# Recognizing a Helical Cysteine-Motif Protein with an Antibody Fv

The target is Cx9C motif-containing protein 4, mitochondrial, from Sporidiobolaceae; the sequence shown may be one domain of it. Its family is named for paired cysteines spaced nine residues apart. The binder is an antibody Fv, a VH and a VL domain. Every structure here is modelled, and every reported effect on binding comes from a computed interface score, not an experiment.

Target sequence: MPVSSDPPCHPEACAIQTCLMNKGYQEERCVAHILKLYECCATLYQQRGDGAEGGPSCPNPTVLRRKLEQMKGAAGKQ

Starting binder, VH and VL: VH: QVQLQQSGAELVKPGASVKLSCKASGYIFVIYGIYWVKQRPGQGLEWIGEINPLYSKANFNEKFKSKATLTVDKSSSTAYMQLSSLTSEDSAVYYCTRPGSHGYWGQGTLVTVSA VL: DIQMTQSPASLSVSVGETVTITCRASENIDDYLAWYQQKQGKSPQLLVYAASKLEDGVPSRFSGSGSGTQYSLKINSLQSEDFGSYYCQHAVGGTMTFGGGTKLEIK

Predicted structure:
Amino acid sequence: MPVSSDPPCHPEACAIQTCLMNKGYQEERCVAHILKLYECCATLYQQRGDGAEGGPSCPNPTVLRRKLEQMKGAAGKQ
Amino acid sequence: QVQLQQSGAELVKPGASVKLSCKASGYIFVIYGIYWVKQRPGQGLEWIGEINPLYSKANFNEKFKSKATLTVDKSSSTAYMQLSSLTSEDSAVYYCTRPGSHGYWGQGTLVTVSA
Amino acid sequence: DIQMTQSPASLSVSVGETVTITCRASENIDDYLAWYQQKQGKSPQLLVYAASKLEDGVPSRFSGSGSGTQYSLKINSLQSEDFGSYYCQHAVGGTMTFGGGTKLEIK
């Protein structure tokens, strides 16, 4: 389970970095991987509370929430 | 907003070492490689190396493999480059950069190697 | 390792002229090519990424084109603020390569 990884969500972070490195750091080509990381981090905070340490791979809950809203807002407007 | 803030100018003697820093903010530090670039006065841009912050693993231009050491501190979102055995050929501006669709660059750090 | 051959090395041109700078890669780089402008004493600034996509805030007189191994940056109706140095860049797979640069000077 990605949230049980050490550090948490490490496989998702690896997948993003691989994608970005191979796509010239063009985020738009890696959106699916970025979303999977954010979903993993959201699950982590849902299970452990917003005060939990997210480790090196996760933004803090406030930043995470904002990033998820931005991604949903762009998709939901269509 | 993404920002790469580099440490200040260095005046150092031949044979010494110097450690430059590049503090990143505004993004998840570990998912983007940090690249280091050298530019001598009046010269072009020359890639030194890249560090993968997730694994703390570096990849170098062969020319700089014995000159530069790259490290990161994940907790402070800071990348470091140490330059060793300095000579006058190492006098340059050194940039950190995160390439890609927005191409973020630090402001550069001037290193002057003078007897 | 990918080599980037940029030409010309320098140009002396007048305001209002059209300039084309070229960059040739030693192998197909699949449009993973960026163009940077560098003014004296400043960090490089992105103009174009993915060969042809204009960065936000960059004037439309700049355009990138090309594919495979051949790429170009075109500056239509050159302005006085466009003088400086230009570099193509490729950064994929953990490496980074720059063209040799083009110094654009006022005639």
């Amino acid at each position: 389970m990605p949230v049980s990884s050490d550090p948490p969500c490490h496989p998702e972070a690896c997948a993003i970095q691989t994608c970005l490195m191979n796509k010239g750091y063009q985020e738009e080509r890696c959106v699916a991987h970025i979303l999977k990381l954010y979903e993993c981090c959201a699950t982590l905070y849902q299970q452990r509370g917003d005060g939990a340490e997210g480790g090196p791979s996760c933004p803090n809950p406030t930043v995470l929430r904002r990033k998820l809203e931005q991604m949903k807002g762009a998709a939901g407007k269509q | 907003q993404v920002q790469l803030q580099q440490s200040g100018a260095e005046l150092v003697k031949p044979g010494a070492s110097v450690k430059l820093s590049c503090k990143a903010s505004g993004y998840i530090f570990v998912i983007y490689g940090i690249y280091w670039v050298k530019q001598r006065p009046g010269q072009g841009l020359e890639w030194i190396g890249e560090i993968n912050p997730l694994y703390s693993k570096a990849n170098f231009n062969e020319k700089f493999k014995s000159k530069a050491t790259l490290t990161v501190d994940k907790s402070s979102s800071t990348a470091y480059m140490q330059l060793s055995s300095l000579t006058s050929e190492d006098s340059a501006v050194y940039y950190c950069t995160r390439p890609g669709s927005h191409g973020y660059w630090g402001q550069g750090t001037l290193v002057t190697v003078s007897a | 390792d990918i080599q980037m051959t940029q030409s010309p090395a320098s140009l002396s041109v007048s305001v209002g002229e059209t300039v084309t700078i070229t960059c040739r890669a030693s192998e197909n780089i699949d449009d993973y090519l960026a163009w940077y402008q560098q003014k004296q004493g400043k960090s490089p600034q992105l103009l174009v990424y993915a060969a042809s996509k204009l960065e936000d805030g960059v004037p439309s007189r700049f355009s990138g084109s090309g594919s495979g191994t051949q790429y170009s940056l075109k500056i239509n109706s050159l302005q006085s603020e466009d003088f400086g140095s230009y570099y193509c860049q490729h950064a994929v797979g953990g490496t980074m390569t720059f063209g040799g640069g083009t110094k654009l000077e006022i005639k």

Numbering runs sequentially along each chain.

## The site and the starting interface

The site is mostly helical, running from His10 to Tyr38 of the target, with a loop at Lys23 to Gln26 and a second loop patch at Pro56 to Pro59. It mixes nonpolar surface (Ala13, Ile16, Leu20, Met21), an exposed aromatic ring (Tyr25) and an acidic pair (Glu27, Glu28).

In the starting model, VH covers most of this. Ile28, Val30 and Ile31 lie along the helices and the Pro56 patch, Tyr32 and Tyr35 reach the Tyr25 region, and Leu54 and Tyr55 sit near His10 and Cys14. VH Arg98 forms a salt bridge with target Glu27, and VL Lys53 forms one with Glu28. VL Tyr32 covers Lys23 and Gly24.

Each variant below is compared with the parent, meaning the best design so far.

## VH Val30 to Leu, VH Glu50 to Phe

VH Val30 to Leu with VH Glu50 to Phe on the target: a probable wash, so the parent stays. Leu30 keeps what Val30 has, a backbone hydrogen bond to target Gln17 and packing against Pro56. Glu50 only grazes Met21 and Tyr25, whereas Phe50 packs against Met21. VH Asn52 loses its packing on Gln17, which perhaps offsets the added nonpolar contact.

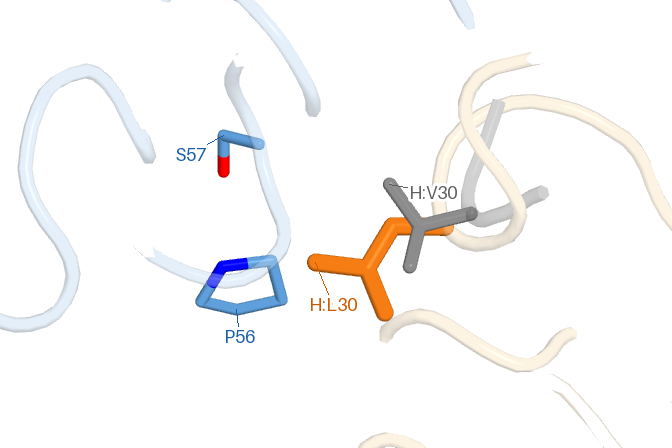
VH Val30 to Leu beside target Pro56 and Ser57, with the old side chain in gray, the new one in orange and the target in blue. In every panel, a dashed line is a polar contact in that particular model; a bond that most other predictions lack is treated as absent in the text.

## VH Tyr32 to Phe, VL Tyr32 to Trp, VL Tyr49 to Phe

Entry for the variant joining VH Tyr32 to Phe, VL Tyr32 to Trp and VL Tyr49 to Phe. Verdict: a predicted impaired binder, and the parent stays. In the parent, VH Tyr32 packs on target Leu20, Tyr25 and Glu27 and hydrogen-bonds to Glu27; VL Tyr32 covers Lys23 and Gly24 and hydrogen-bonds to Arg29. The variant's model is too uncertain to show what replaces these contacts. Losing hydroxyl groups near charged residues may contribute, but the three replacements cannot be separated.

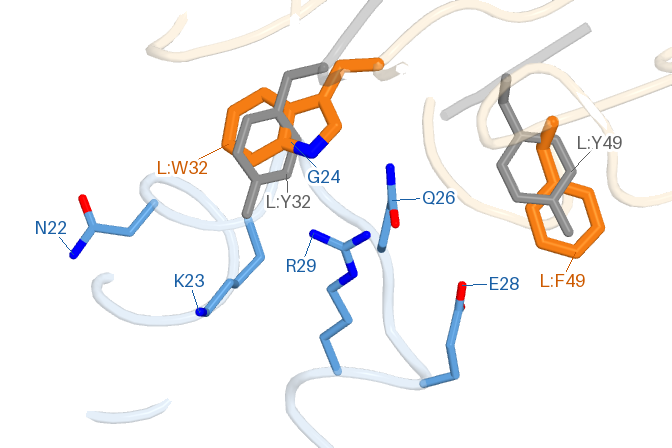
VL Tyr32 to Trp and VL Tyr49 to Phe, with target Asn22, Lys23, Gly24, Gln26, Glu28 and Arg29.

## VH Pro99 to Asp

With VH Pro99 to Asp introduced, the predicted affinity of the binder for the target falls, and the parent is retained. Pro99 packs on target Tyr25. The variant has no reliably modelled pose, so the contacts of Asp99 are unknown. A plausible reason is that a charged side chain suits the aromatic ring less well than nonpolar proline.

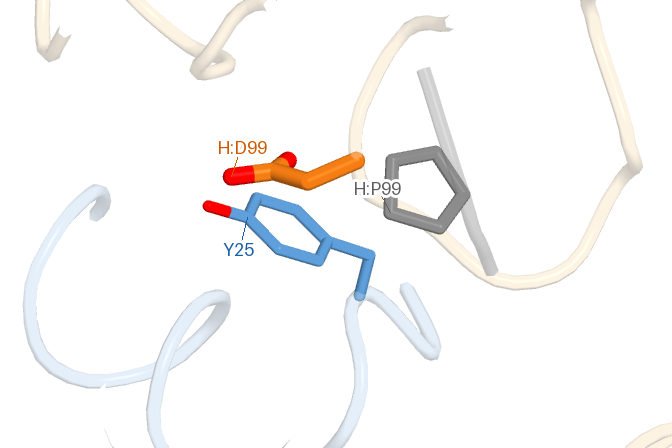
VH Pro99 to Asp near target Tyr25, with the variant laid onto the earlier design's pose.

## VH Tyr32 to Val, VL Val92 to Tyr

VH Tyr32 to Val with VL Val92 to Tyr on the target: probable impairment, with the parent unchanged. VH Tyr32 contributes both an aromatic surface and a hydrogen bond to target Glu27; valine can supply neither. VL Val92 packs on Asn22 in the parent. The variant's pose is again uncertain, and the pairing hides how much each replacement matters.

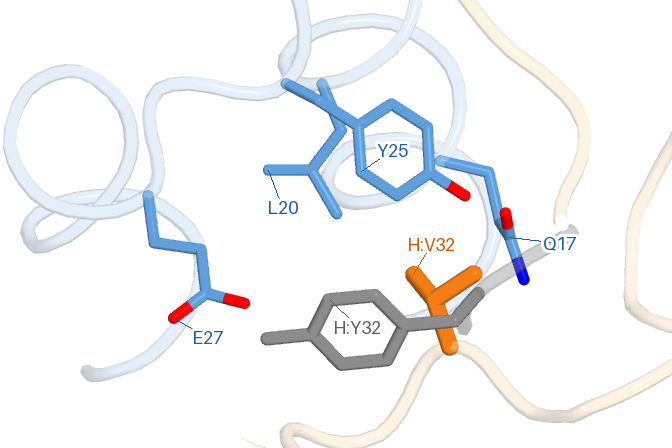
VH Tyr32 to Val, with target Gln17, Leu20, Tyr25 and Glu27.

## VL Ala91 to Val

Entry for the VL Ala91 to Val variant of this binder. Verdict: an improved binder by prediction, and it becomes the new parent. Ala91 makes only marginal contact with target Gly24, while Val91 packs on Tyr25. The larger nonpolar side chain probably gives the ring better cover, even though VH Asn52 loses its packing on Gln17.

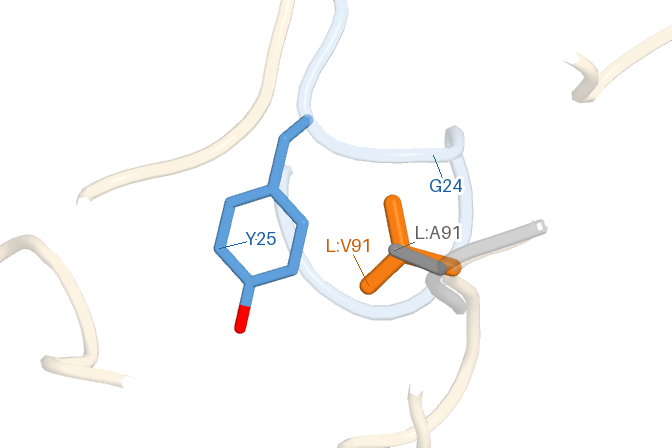
VL Ala91 to Val, with target Gly24 and Tyr25.

## VH Ile31 to Val

With VH Ile31 to Val introduced, the modelled affinity of the binder for the target holds steady; the parent stays. Ile31 packs on target Ala13, Ile16 and Leu37. Val31 keeps the first two and gives up Leu37. The contact with Leu37 therefore seems to carry little weight here.

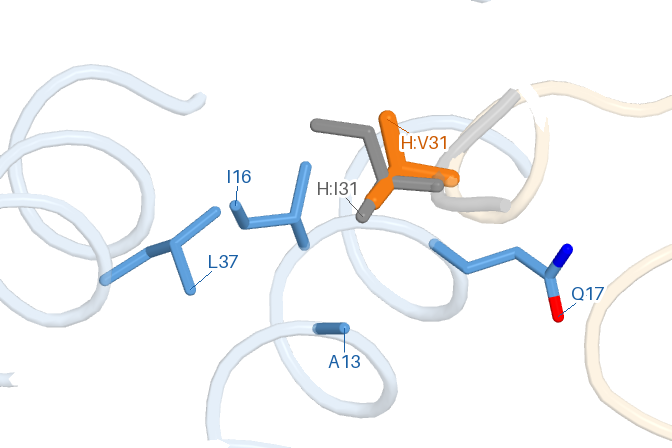
VH Ile31 to Val, with target Ala13, Ile16, Gln17 and Leu37.

## VH Tyr35 to Phe

VH Tyr35 to Phe on the target: probable improvement, and the variant becomes the parent. Tyr35 both packs on and hydrogen-bonds to target Tyr25; Phe35 keeps only the packing. Elsewhere, backbone hydrogen bonds appear from VH Ile31 to Gln17 and from VL Gly94 to Tyr25, and the VL Tyr32 side chain bonds to the backbone of Asn22. VH Pro99 and VL Val92 lose packing. The hydroxyl at position 35 appears dispensable, and the ring is what remains.

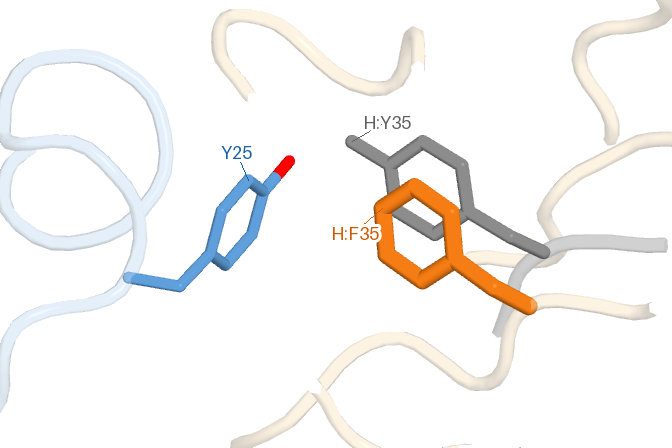
VH Tyr35 to Phe beside target Tyr25.

## VH Ile31 to Ala, VL Tyr32 to Phe

Entry for the variant pairing VH Ile31 to Ala with VL Tyr32 to Phe. Verdict: an improved binder, as computed, and the new parent. Ala31 retains packing only on target Ile16 and drops the backbone hydrogen bond to Gln17. VL Phe32 still covers Lys23 and Gly24 but loses the hydrogen bonds to Arg29 and the Asn22 backbone. VL Tyr49 gains a hydrogen bond to Glu28, and VH Asn52 packs on Gln17 again. Relief from unsatisfied polar groups is one possible reason; the credit cannot be divided between the two replacements.

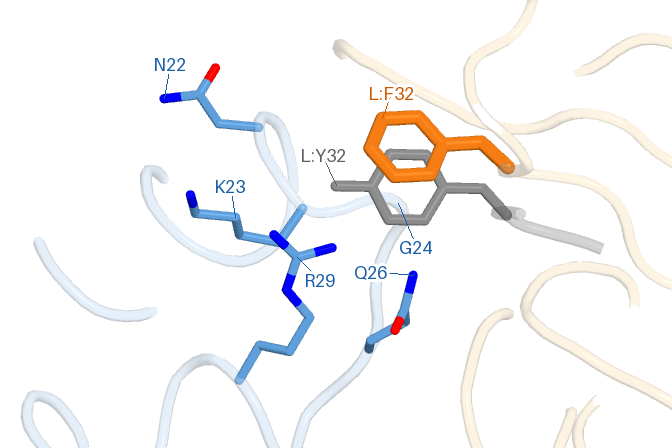
VL Tyr32 to Phe, with target Asn22, Lys23, Gly24, Gln26 and Arg29.

## VH Tyr55 to Phe

With VH Tyr55 to Phe introduced, the expected affinity of the binder for the target holds steady, and the parent stays. Tyr55 packs on target His10 and Cys14; Phe55 keeps Cys14 alone. VL Tyr49 also loses its hydrogen bond to Glu28. The hydroxyl at position 55 seems to matter little.

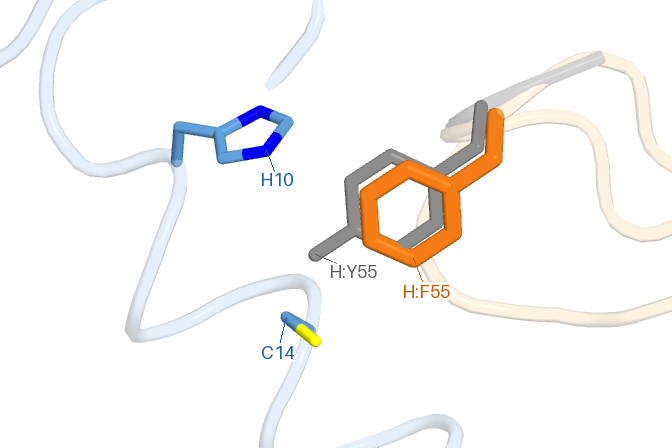
VH Tyr55 to Phe, with target His10 and Cys14.

## VH Pro99 to Val, VH Gly100 to Phe

VH Pro99 to Val with VH Gly100 to Phe on the target: a large probable impairment, so the parent stays. Both new side chains make more contact with target Tyr25 than the old ones, and Phe100 also packs on Gly24. Yet the backbone hydrogen bond between VL Gly93 and Met21 disappears. The bulk of phenylalanine in place of glycine may disturb the fit, but the contacts alone don't explain so large a drop.

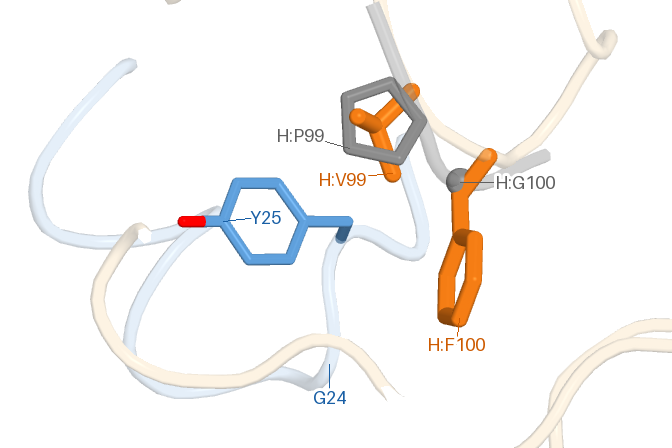
VH Pro99 to Val and VH Gly100 to Phe, with target Gly24 and Tyr25.

## VH Arg98 to Pro, VH Ser101 to Leu, VL Gly93 to Ala

Entry for the variant combining VH Arg98 to Pro, VH Ser101 to Leu and VL Gly93 to Ala. Verdict: an impaired binder by prediction; the parent stays. Pro98 cannot replace the salt bridge from Arg98 to target Glu27. Leu101 loses the side-chain hydrogen bonds of Ser101 to Glu28 and the Glu27 backbone, along with a backbone bond to Tyr25. Ala93 keeps its backbone bond to Met21. VL Lys53 also loses its salt bridge with Glu28. Weaker pairing with the acidic residues is the likely theme, though no single replacement is isolated.

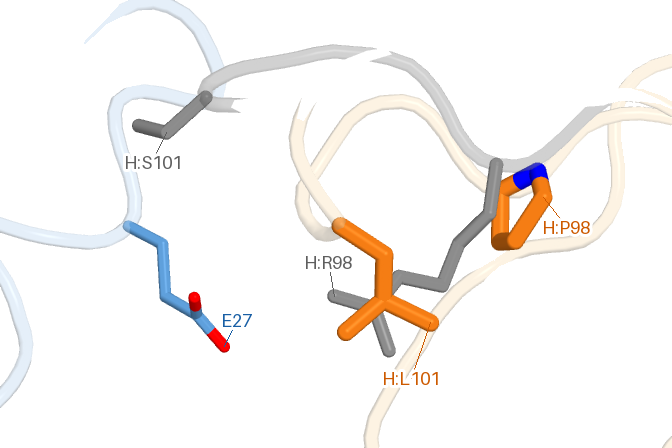
VH Arg98 to Pro and VH Ser101 to Leu near target Glu27, with the old binder laid onto the new pose.

## VH Tyr55 to Leu

With VH Tyr55 to Leu introduced, the predicted affinity of the binder for the target holds steady, leaving the parent in place. Tyr55 packs on target His10 and Cys14, while Leu55 makes only slight contact with His10. As with Phe55, the lost contact costs little, which suggests an undemanding position.

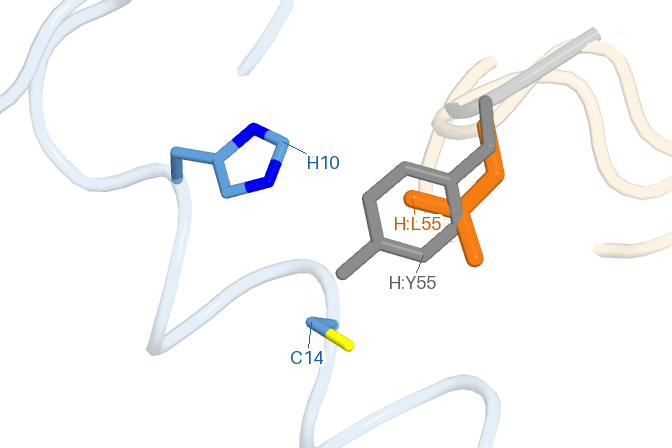
VH Tyr55 to Leu, with target His10 and Cys14.

## VH Phe35 to Leu, VL Phe32 to Thr, VL Gly94 to Lys

VH Phe35 to Leu, VL Phe32 to Thr and VL Gly94 to Lys on the target: a large probable impairment, and the parent stays. The parent uses VH Phe35 against target Tyr25, VL Phe32 over Lys23 and Gly24, and the VL Gly94 backbone to hydrogen-bond Tyr25. The new pose is unreliable, so replacement contacts cannot be read. Losing two aromatic rings at once is a likely contributor, but the added lysine may matter too.

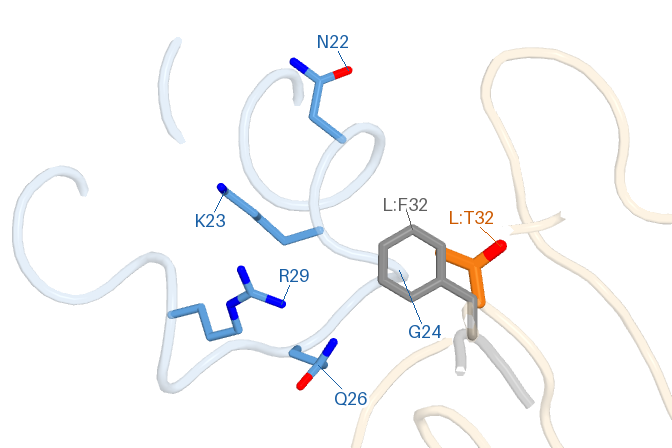
VL Phe32 to Thr, with target Asn22, Lys23, Gly24, Gln26 and Arg29.

## VH Phe35 to Gln

Entry for the VH Phe35 to Gln variant of this binder. Verdict: an impaired binder, as modelled; the parent stays. Phe35 packs on target Tyr25, and Gln35 hardly meets it. New contacts from VH Tyr32, VH Lys74 and VL Lys53 do not compensate, and the backbone bond between VL Gly93 and Met21 is lost. A polar, non-aromatic side chain probably makes a poorer partner for the tyrosine ring.

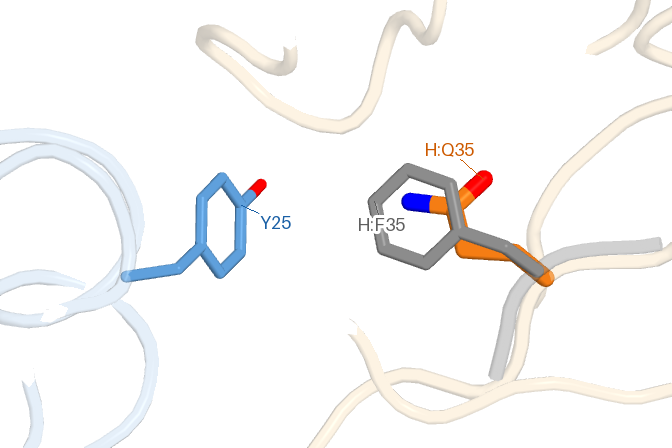
VH Phe35 to Gln beside target Tyr25.

## VL Val91 to Ala

With VL Val91 to Ala introduced, the computed affinity of the binder for the target holds steady, and the parent keeps Val91. Ala91 still packs on target Tyr25 here, and VH Pro99 joins it, while VL Tyr49 loses its hydrogen bond to Glu28. The benefit of valine seen earlier is therefore not evident in this later background, perhaps because Tyr25 is already covered by its neighbors.

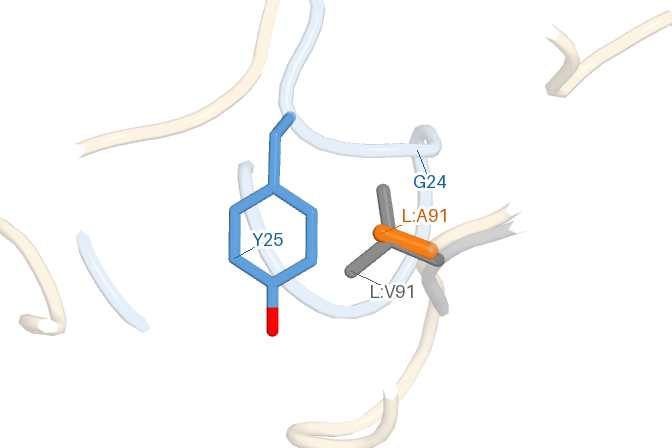
VL Val91 to Ala, with target Gly24 and Tyr25.

## VH Ala31 to Leu, VH Leu54 to Ser, VH Ser101 to Asp

VH Ala31 to Leu, VH Leu54 to Ser and VH Ser101 to Asp on the target: a probable wash, with the parent kept. Leu31 regains target Ala13 and Leu37. Ser54 trades packing on His10, Ala13 and Cys14 for a hydrogen bond to Gln17. The Asp101 side chain hydrogen-bonds to the backbone of Glu27 and Glu28, but its negative charge lies close to theirs. Gains and losses may simply cancel.

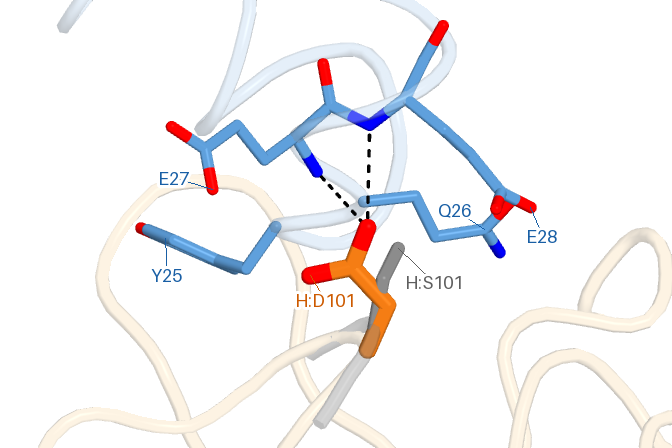
VH Ser101 to Asp, with target Tyr25, Gln26, Glu27 and Glu28.

## VH Pro53 to Ile, VH Leu54 to Gln, VH Tyr55 to Asp

Entry for the variant carrying VH Pro53 to Ile, VH Leu54 to Gln and VH Tyr55 to Asp. Verdict: a predicted equivalent binder; the parent stays. Gln54 keeps only target Cys14, while Ile53 and Asp55 make no lasting contact. Hydrogen bonds from VH Val30 and Asn52 to Gln17 also vanish. The contacts don't explain why the score holds despite these losses.

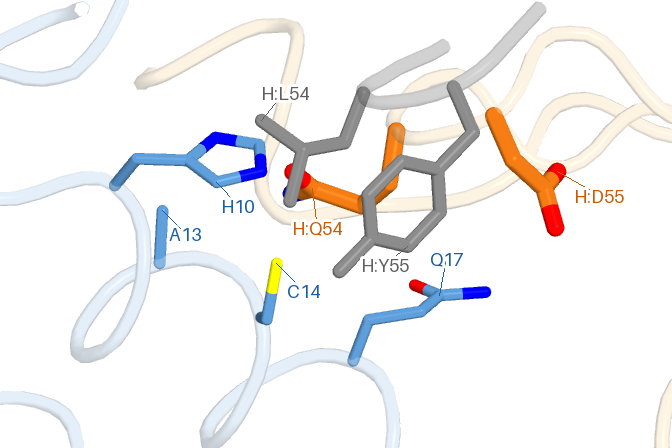
VH Leu54 to Gln and VH Tyr55 to Asp, with target His10, Ala13, Cys14 and Gln17.

## VH Tyr55 to Glu, VH Ser101 to Asp, VL Val92 to Leu

With VH Tyr55 to Glu, VH Ser101 to Asp and VL Val92 to Leu introduced, the predicted affinity of the binder for the target rises, and this variant replaces the parent. Glu55 exchanges packing on target His10 and Cys14 for a hydrogen bond to His10. Asp101 again bonds to the backbone of Glu27 and Glu28 despite the nearby like charges. Leu92 packs on Asn22, where Val92 makes only marginal contact with Met21 and Tyr25. The added polar and nonpolar contacts plausibly work together, but their shares are unknown.

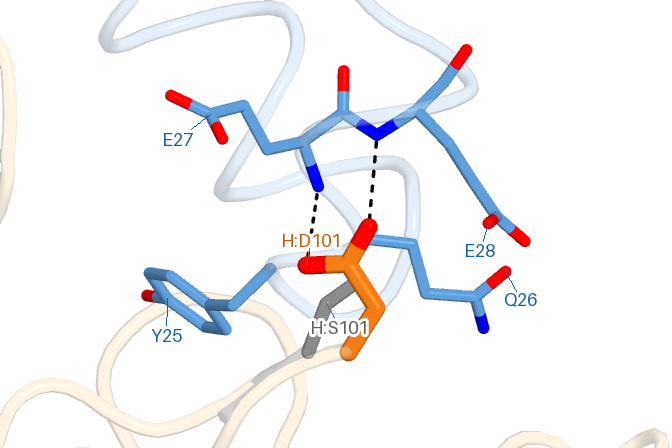
VH Ser101 to Asp, with target Tyr25, Gln26, Glu27 and Glu28.

## The final design

This last variant is the overall best, with a large predicted gain over the starting binder. It carries VH Ala31, Phe35, Glu55 and Asp101, and VL Phe32, Val91 and Leu92.

Final binder, VH and VL: VH: QVQLQQSGAELVKPGASVKLSCKASGYIFVAYGIFWVKQRPGQGLEWIGEINPLESKANFNEKFKSKATLTVDKSSSTAYMQLSSLTSEDSAVYYCTRPGDHGYWGQGTLVTVSA VL: DIQMTQSPASLSVSVGETVTITCRASENIDDFLAWYQQKQGKSPQLLVYAASKLEDGVPSRFSGSGSGTQYSLKINSLQSEDFGSYYCQHVLGGTMTFGGGTKLEIK

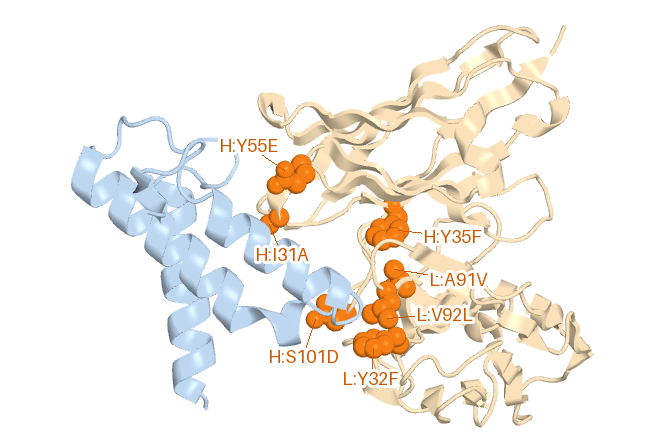
The whole final complex, with the target in pale blue, the binder in pale orange and the side chains that differ from the start as orange spheres.

## What this target wants from a binder

The predictions favor building around target Tyr25. VH position 35 wants an aromatic, nonpolar side chain: phenylalanine outranks tyrosine, and glutamine loses ground. VH Pro99 is best kept, since aspartate alone is unfavorable and valine fares badly alongside Phe100. VL position 91 accepts alanine or valine, with valine's advantage depending on background.

Beside the ring, VL position 32 appears to suit phenylalanine, and VL position 92 leucine, though both were favored only in combinations. VH Tyr32 is worth keeping for its contacts with Leu20 and Glu27, as both variants that replace it fall, again alongside other changes.

The acidic pair, Glu27 and Glu28, calls for positive charge from VH Arg98 and VL Lys53. Aspartate at VH 101 can work through backbone hydrogen bonds, but its charge is a risk and its own effect is unproven.

Toward the helices, VH positions 31 and 55 are forgiving. Small or branched nonpolar residues serve at 31, while 55 tolerates varied side chains, including a glutamate that can reach His10. Large gains there should not be expected from packing alone.

What to avoid is polar replacement of VH Phe35, charge at VH 99, and, more tentatively, bulk at VH Gly100 or loss of VH Arg98. Whether any of these designs truly binds remains unknown.